Substitutions in a minibinder against a pyrophosphokinase

The target is 2-amino-4-hydroxy-6-hydroxymethyldihydropteridine pyrophosphokinase from Candidatus Hydrogenedentes.

Target sequence: MRVCLSLGSNLGDRLRNLRVALGALDSRVDVLLRTWSHAYVTQPLGDEEQPSFVNMAAEIETTLEPLELLHVAKAIEVALGRRPGERWGPRTIDIDIVLCGLTVLDTPTLTVPHKEFRNRAFVLVPLVEIAPEAVDPVTGCTVAELAARPAVGGLVSERLPETLEPLRLEPRRDRDG

Starting binder sequence: MDEFFERFFRRAMESGDEDEEDRAILAFIAMVLRFMDEFARSGSRNREEYERFYDTALSYIEEFRDMADAFRRRRRRER

Computed backbone of the complex, before any changes:
């Protein structure tokens, strides 16, 4: 199953957080990280001194069911999430499941395709870079067609010039035992 | 947590190299996710048991994250 993901960070070393999240996904034997976009600087609504986001898209191939993949994403978010001091601080990392091939799920725990992606530039702009022909099964539109619509909102102020390299585990030799 | 992993983690966090610290965190995440997968395979018909195990795994990850953050803060103050 091919899955389109949206990743974002607005706290700490935002690019490093994205590199670690990509590495955590790619560390699984049942996940193949196929491609990922450049990182994009995006602005929250209103410039009220909130930190800007860095957003990107990734495409994986996986044998995980969508709910299992959701659990993986949440575990990574928790592991990278900020805890001390300010309890309600910004998110270190967000990982959203946008598309799971042509799958349509609408359950209390999981909605696929993502409920809010079709009008969000910070999702669509990075996704167009890597999967412009991916189809939204709900509308029948490609990602490129969705991104071209006037209803797409939000500010993407910059594409950062370098592609992120996922932070990968070095292969460990199995010497135990 | 087994003794070999604790030693590996402590060494990485003491290295002062941010990439090594992050690799240690990534190794912990990968280990927890692998245990979740093994449990899911063994109890595929027991949805409630899987969800309880998942919640337990999340709590271990939170404790690990708090420990790593505390270690990083102590190092910054000691410089």
């Amino acid at each position: 199953m091919r899955v389109c993901l949206s990743l974002g960070s607005n706290l700490g070393d935002r690019l490093r957080n994205l590199r670690v999240a990509l590495g955590a996904l790619d560390s699984r034997v049942d996940v193949l990280l196929r491609t990922w976009s450049h990182a994009y600087v995006t602005q929250p609504l209103g410039d009220e001194e909130q930190p800007s986001f860095v957003n990107m898209a990734a495409e994986i191939e996986t044998t995980l069911e969508p709910l299992e993949l959701l659990h993986v994403a949440k575990a990574i978010e928790v592991a990278l999430g900020r805890r001390p001091g300010e309890r309600w601080g910004p998110r270190t990392i967000d990982i959203d499941i946008v598309l799971c091939g042509l799958t349509v799920l609408d359950t209390p725990t999981l909605t696929v395709p993502h409920k809010e992606f079709r009008n969000r530039a910070f999702v669509l702009v990075p996704l167009v870079e890597i999967a412009p022909e991916a189809v939204d099964p709900v509308t029948g539109c490609t990602v490129a067609e969705l991104a071209a619509r006037p209803a797409v909102g939000g500010l993407v102020s910059e594409r950062l010039p370098e592609t992120l390299e996922p932070l990968r585990l070095e292969p460990r030799r199995d010497r135990d035992g | 947590m087994d003794e070999f992993f604790e030693r590996f983690f402590r060494r990485a966090m003491e290295s002062g190299d941010e990439d090594e610290e992050d690799r240690a965190i990534l190794a912990f995440i990968a280990m927890v996710l692998r245990f979740m997968d093994e449990f899911a395979r063994s109890g595929s018909r027991n949805r409630e048991e899987y969800e309880r195990f998942y919640d337990t795994a999340l709590s271990y990850i939170e404790e690990f994250r708090d420990m790593a953050d505390a270690f990083r803060r102590r190092r910054r103050r000691e410089r």

Every structure and effect described here comes from a computed prediction of the interface, and none from measurement.

Trial 1. The starting design serves as the first template. R73F replaces Arg73, a residue in the binder's third helix that has no steady contact with the target. Predicted affinity is essentially unchanged, and the template stays. Phe73 finds no lasting partner either, which probably explains why exchanging a charge for an aromatic ring matters so little here.

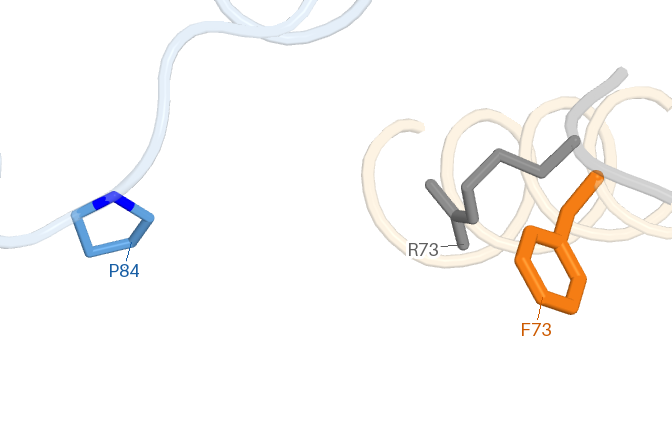
R73F near target Pro84, with the old side chain in gray, the new one in orange and the target in blue. These views use one predicted model apiece and draw its polar contacts as dashes; the discussion ignores those that don't recur across predictions.

Trial 2. E18D, I29P, D37E and R65E are made together. In the binder's second helix, Glu18 forms a salt bridge with target Arg16, Ile29 packs against target Ala79, and Asp37 pairs with target Arg28. In the third, Arg65 hydrogen-bonds to the backbone of target Val78 and Gly81. Predicted affinity falls sharply, and the set is discarded. The variant has no reliable docked position from which to read contacts. Proline is a natural suspect, since it lacks the amide hydrogen that a helix needs, but the other substitutions may share the blame.

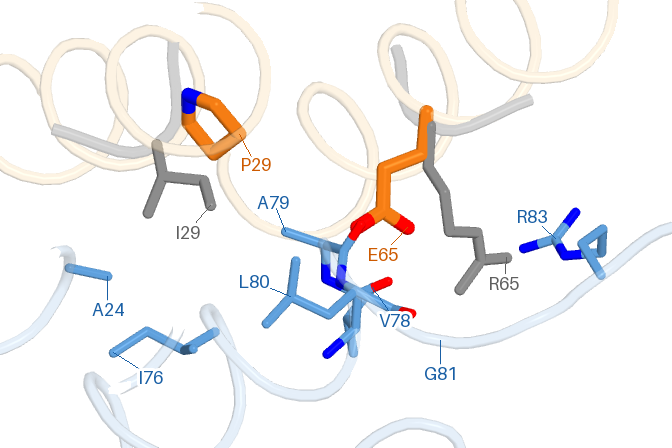
R65E and I29P laid onto the template's pose, with target Ala24, Ile76, Val78, Ala79, Gly81 and Arg83.

Trial 3. A30I enlarges a second-helix residue that only grazes target Ser27 and Leu169. The substitution is predicted to be helpful, and the variant becomes the template. Ile30 packs against both residues, while binder Leu26 gains contact with target Leu167. The branched, nonpolar side chain probably fills space that a methyl group leaves open.

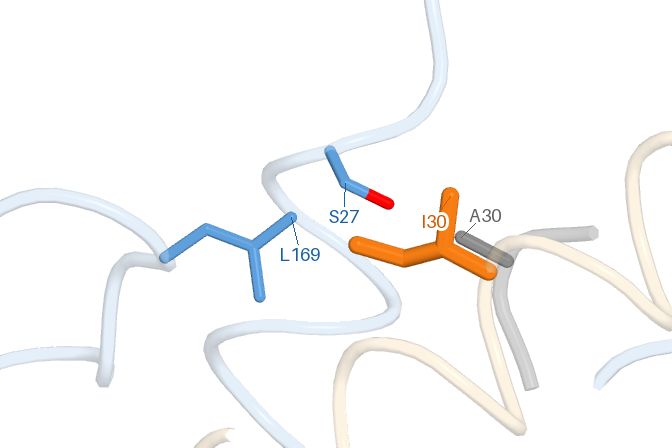
A30I with target Ser27 and Leu169.

Trial 4. S15A and S44E alter a serine in the binder's first helix and another in a loop, neither in steady contact with the target. Predicted affinity falls, so the template is kept. The new residues also stay clear of the target, and the contacts do not explain the loss.

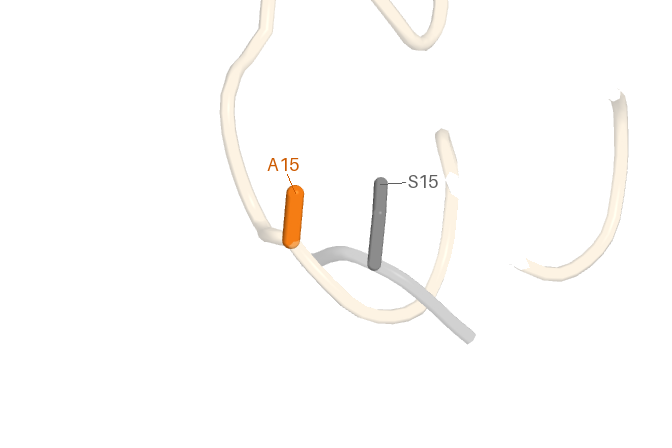
S15A, with no target residue close enough to be drawn.

Trial 5. This trial combines E18D, L26W, Y50V and D69H. Binder Glu18 and Asp69 form salt bridges with target Arg16 and Arg83, respectively, and binder Tyr50 hydrogen-bonds to target His71. Binder Leu26 nestles among target Gly23, Ala24, Leu167, Arg168 and Leu169. The combination is predicted to be very harmful and is rejected. No dependable binding arrangement emerges. Tryptophan may be too bulky for the closely surrounded position 26, although its effect cannot be separated from the rest.

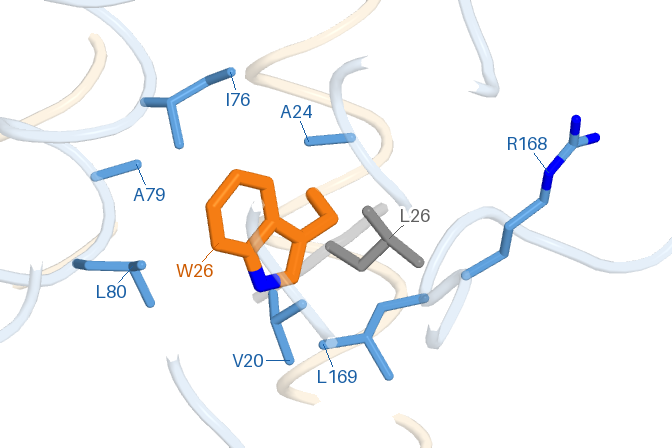
L26W with target Val20, Ala24, Ile76, Ala79, Leu80, Arg168 and Leu169.

Trial 6. E18S, E21M, D22E and D66A all change acidic residues of the binder. Glu18, Glu21 and Asp22 each form a salt bridge with target Arg16, and Asp22 also packs on target Val20. Asp66 has no steady contact in this template. There is a large fall in predicted affinity, and none of the four is kept. Glu22 preserves its salt bridge but leaves Val20, Ser18 scarcely reaches Arg16, and Met21 and Ala66 have no steady partner. The binder also shifts, losing the hydrogen bond from its Tyr50 to target His71. Removing so much negative charge around Arg16 may loosen an anchor for this pose.

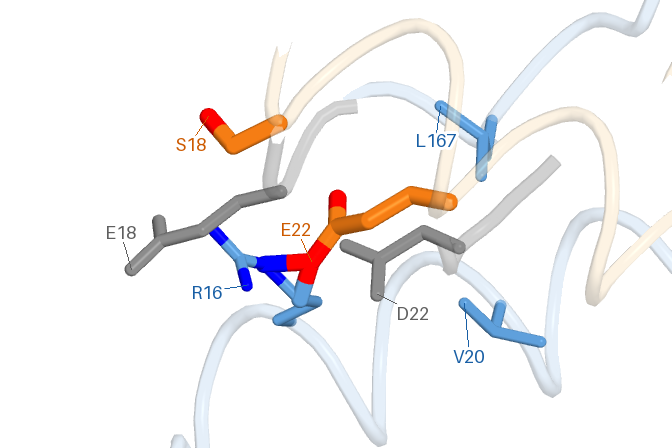
D22E and E18S with target Arg16, Val20 and Leu167.

Trial 7. I29V and I61A shorten two binder isoleucines. Ile29 rests on target Ala79, and Ile61, in the third helix, rests on target Ala75, Val78 and Ala79. Predicted affinity rises, and the pair is carried forward. Ala61 keeps only Ala79, but Val29 now packs on target Ile76, Ala79 and Leu80. Binder Ile25 gains target Arg16 and Val20, and binder Val32 gains Ala79. Smaller side chains may let the helices settle more closely against the target. The gain comes even though binder Glu18 loses its salt bridge to Arg16, so that particular bridge seems dispensable.

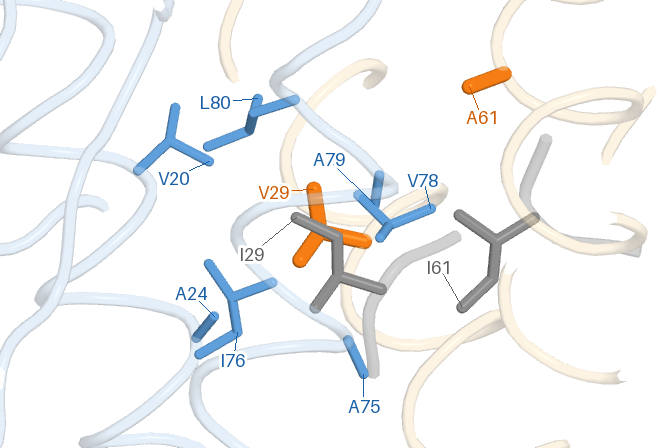
I29V and I61A with target Val20, Ala24, Ala75, Ile76, Val78, Ala79 and Leu80.

Trial 8. Y50F, Y54F, A61V and R65E all lie in the binder's third helix. In the current template Tyr50 packs on target His71, while Tyr54 hydrogen-bonds to that histidine and lies against target Lys74, Ala75 and Val78. Ala61 touches target Ala79, and Arg65 only brushes target Leu80, Gly81 and Arg83. Together the substitutions are predicted to be strongly harmful, and the template stands. Phe50 and Val61 keep their partners, and Glu65 remains at the fringe. Phe54, lacking a hydroxyl, loses the hydrogen bond and also the contact with Ala75. That is a plausible cause, though R65E, also present in trial 2, may contribute.

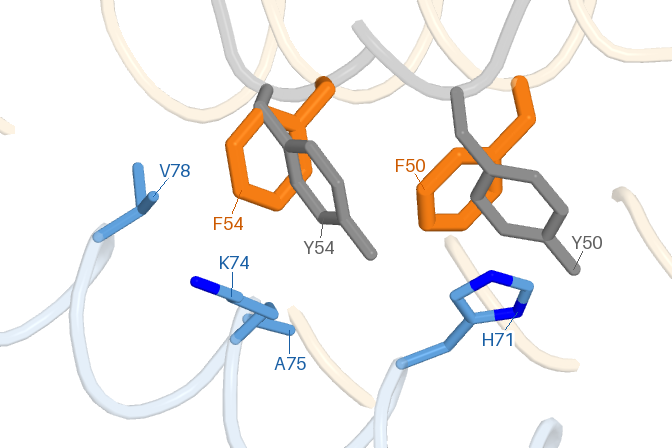
Y54F and Y50F with target His71, Lys74, Ala75 and Val78.

Trial 9. The substitutions are L33V, Y54V, A57M and L58Y. Binder Leu33 packs on target Ala24, Val72 and Ile76, and binder Tyr54 supplies the hydrogen bond to target His71. Binder Ala57 just reaches target Val78, on which binder Leu58 packs. Predicted affinity declines, and the variant is set aside. Val33 trades Ala24 and Val72 for Ala75, and Val54 and Met57 make only glancing contact with Val78. Tyr58 extends over the target loop from Gly81 to Pro84 and hydrogen-bonds to the backbone of Arg83. These additions apparently fail to offset the shortened side chains at positions 33 and 54.

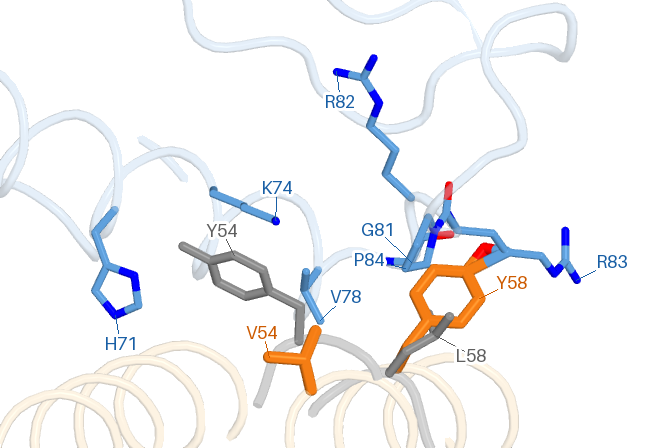
L58Y and Y54V with target His71, Lys74, Val78 and the loop from Gly81 to Pro84.

Trial 10. I25L moves the branch point of a second-helix side chain that packs on target Arg16 and Val20. It is predicted to be harmless but brings no clear gain, so Ile25 stays. Leu25 keeps Val20 and exchanges Arg16 for target Leu80, seemingly an even trade between residues of the same size.

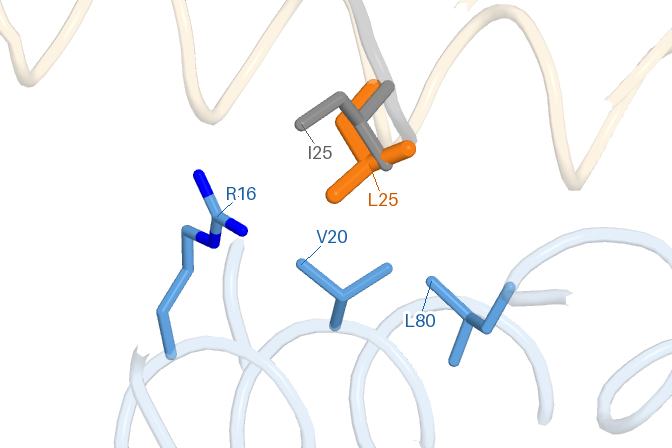
I25L with target Arg16, Val20 and Leu80.

Trial 11. L58F is paired with E62A. Binder Leu58 packs on target Val78, while binder Glu62 has no steady contact in this template. Predicted affinity holds level, and the template is retained. Phe58 leaves Val78 for the target loop from Gly81 to Pro84, and Ala62 remains without a partner. Covering this loop appears to be worth about as much as the contact given up.

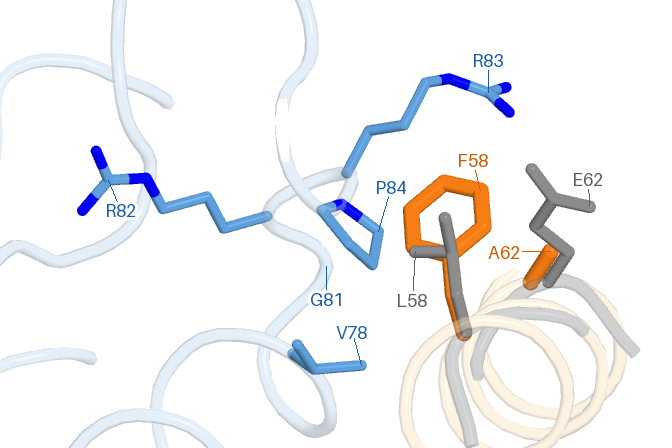
L58F and E62A with target Val78 and the loop from Gly81 to Pro84.

Trial 12. D17S, M36L, D55E and A57I are introduced together. Binder Asp17, in a loop, and Asp55, in the third helix, have no steady target contact. Binder Met36 packs on target His71 and Val72, and binder Ala57 sits just within reach of target Val78. The set is predicted to be helpful, and all four pass into the new template. Ile57 packs on target Val78 and Ala79, Leu36 keeps the partners of the methionine, and Ser17 and Glu55 stay off the interface. Elsewhere, binder Phe4 and Phe8 gain target Leu169, and binder Val32 gains target Ala75. A compact, branched residue may fill position 57 better than alanine or the flexible methionine of trial 9, but no variant isolates this effect.

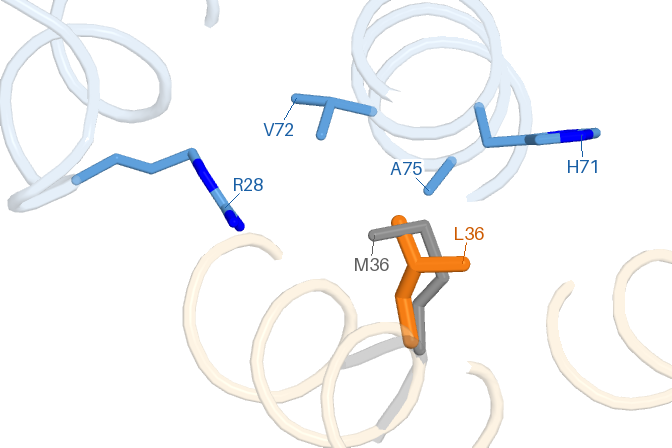
M36L with target Arg28, His71, Val72 and Ala75.

Trial 13. I25L returns, accompanied by F35Y. Binder Ile25 still packs on target Arg16 and Val20, and binder Phe35 has no steady target contact. Predicted affinity barely moves, and neither substitution is adopted. This time Leu25 adds target Leu80 while keeping both former partners, and Tyr35 finds none. As in trial 10, position 25 seems to accept either isomer.

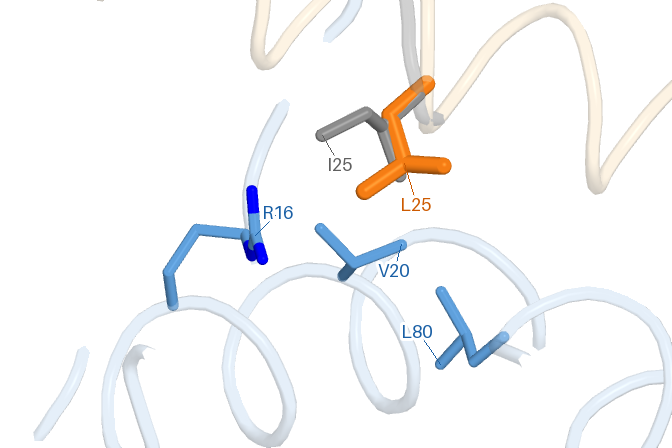
I25L with target Arg16, Val20 and Leu80.

Trial 14. F8M and D37L act on widely separated parts of the interface. Phe8, in the binder's first helix, packs on target Leu169, and binder Asp37 forms the salt bridge with target Arg28. Predicted affinity drops steeply, and the pair is rejected. The variant cannot be placed on the target with confidence. Leucine cannot pair with the arginine's charge, and methionine may support both the binder's fold and Leu169 less well than an aromatic ring. Either change, or both, could be responsible.

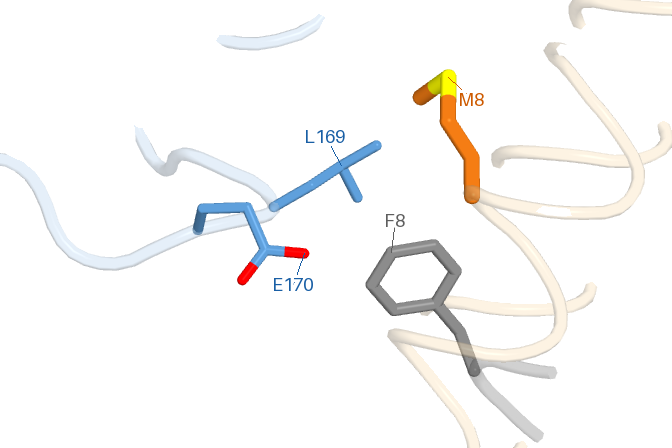
F8M laid onto the template's pose, with target Leu169 and Glu170.

Trial 15. Y50M and L58Y alter the binder's third helix, where Tyr50 packs on target His71 and Leu58 on target Val78 and Arg83. The pair is predicted to be neutral, leaving the template in place. Met50 still packs on His71, and Tyr58 touches Val78 and target Arg82. Position 50 evidently can do without a hydroxyl here, and position 58 can accommodate a ring. This suggests that the losses in trials 8 and 9 arose mainly at other positions, with binder Tyr54 replaced in both.

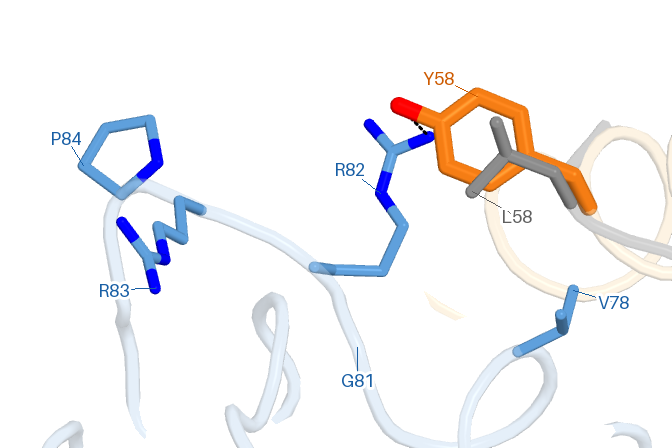
L58Y with target Val78 and the loop from Gly81 to Pro84.

The best design is the template from trial 12, which carries D17S, I29V, A30I, M36L, D55E, A57I and I61A. Its interface is modelled with confidence, and its predicted affinity is far above that of the starting design.

Final binder sequence: MDEFFERFFRRAMESGSEDEEDRAILAFVIMVLRFLDEFARSGSRNREEYERFYETILSYAEEFRDMADAFRRRRRRER

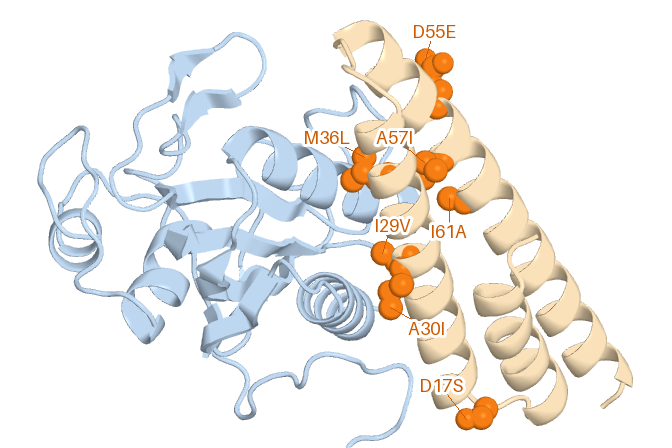
The whole final complex, with the target in pale blue, the binder in pale orange and the side chains that differ from the start as orange spheres.

The predictions favor a binder that lays well-fitted nonpolar side chains along the target helix running from His71 to Leu80. Binder Val29, Val32, Leu33, Leu36, Ile57 and Ala61 cover this surface, with smaller residues favored at 29 and 61 as a pair. A second patch, around target Ala24, Ser27 and Leu169, takes binder Leu26 and Ile30, with Phe4 and Phe8 also resting on Leu169. Isoleucine at position 30 is the one gain traced to a single substitution.

Around this core, the predictions favor acidic residues at binder positions 22 and 37, facing target Arg16 and Arg28, and a tyrosine at 54 to hydrogen-bond with target His71. Positions 25, 50 and 58 tolerate some variety in their larger, mostly nonpolar side chains, without clear benefit. The changes to avoid, each tested only alongside others, are proline at 29, tryptophan at 26, glutamate at 65, replacement of Phe8, Asp37 or Tyr54, and wholesale removal of the binder's negative charge near target Arg16.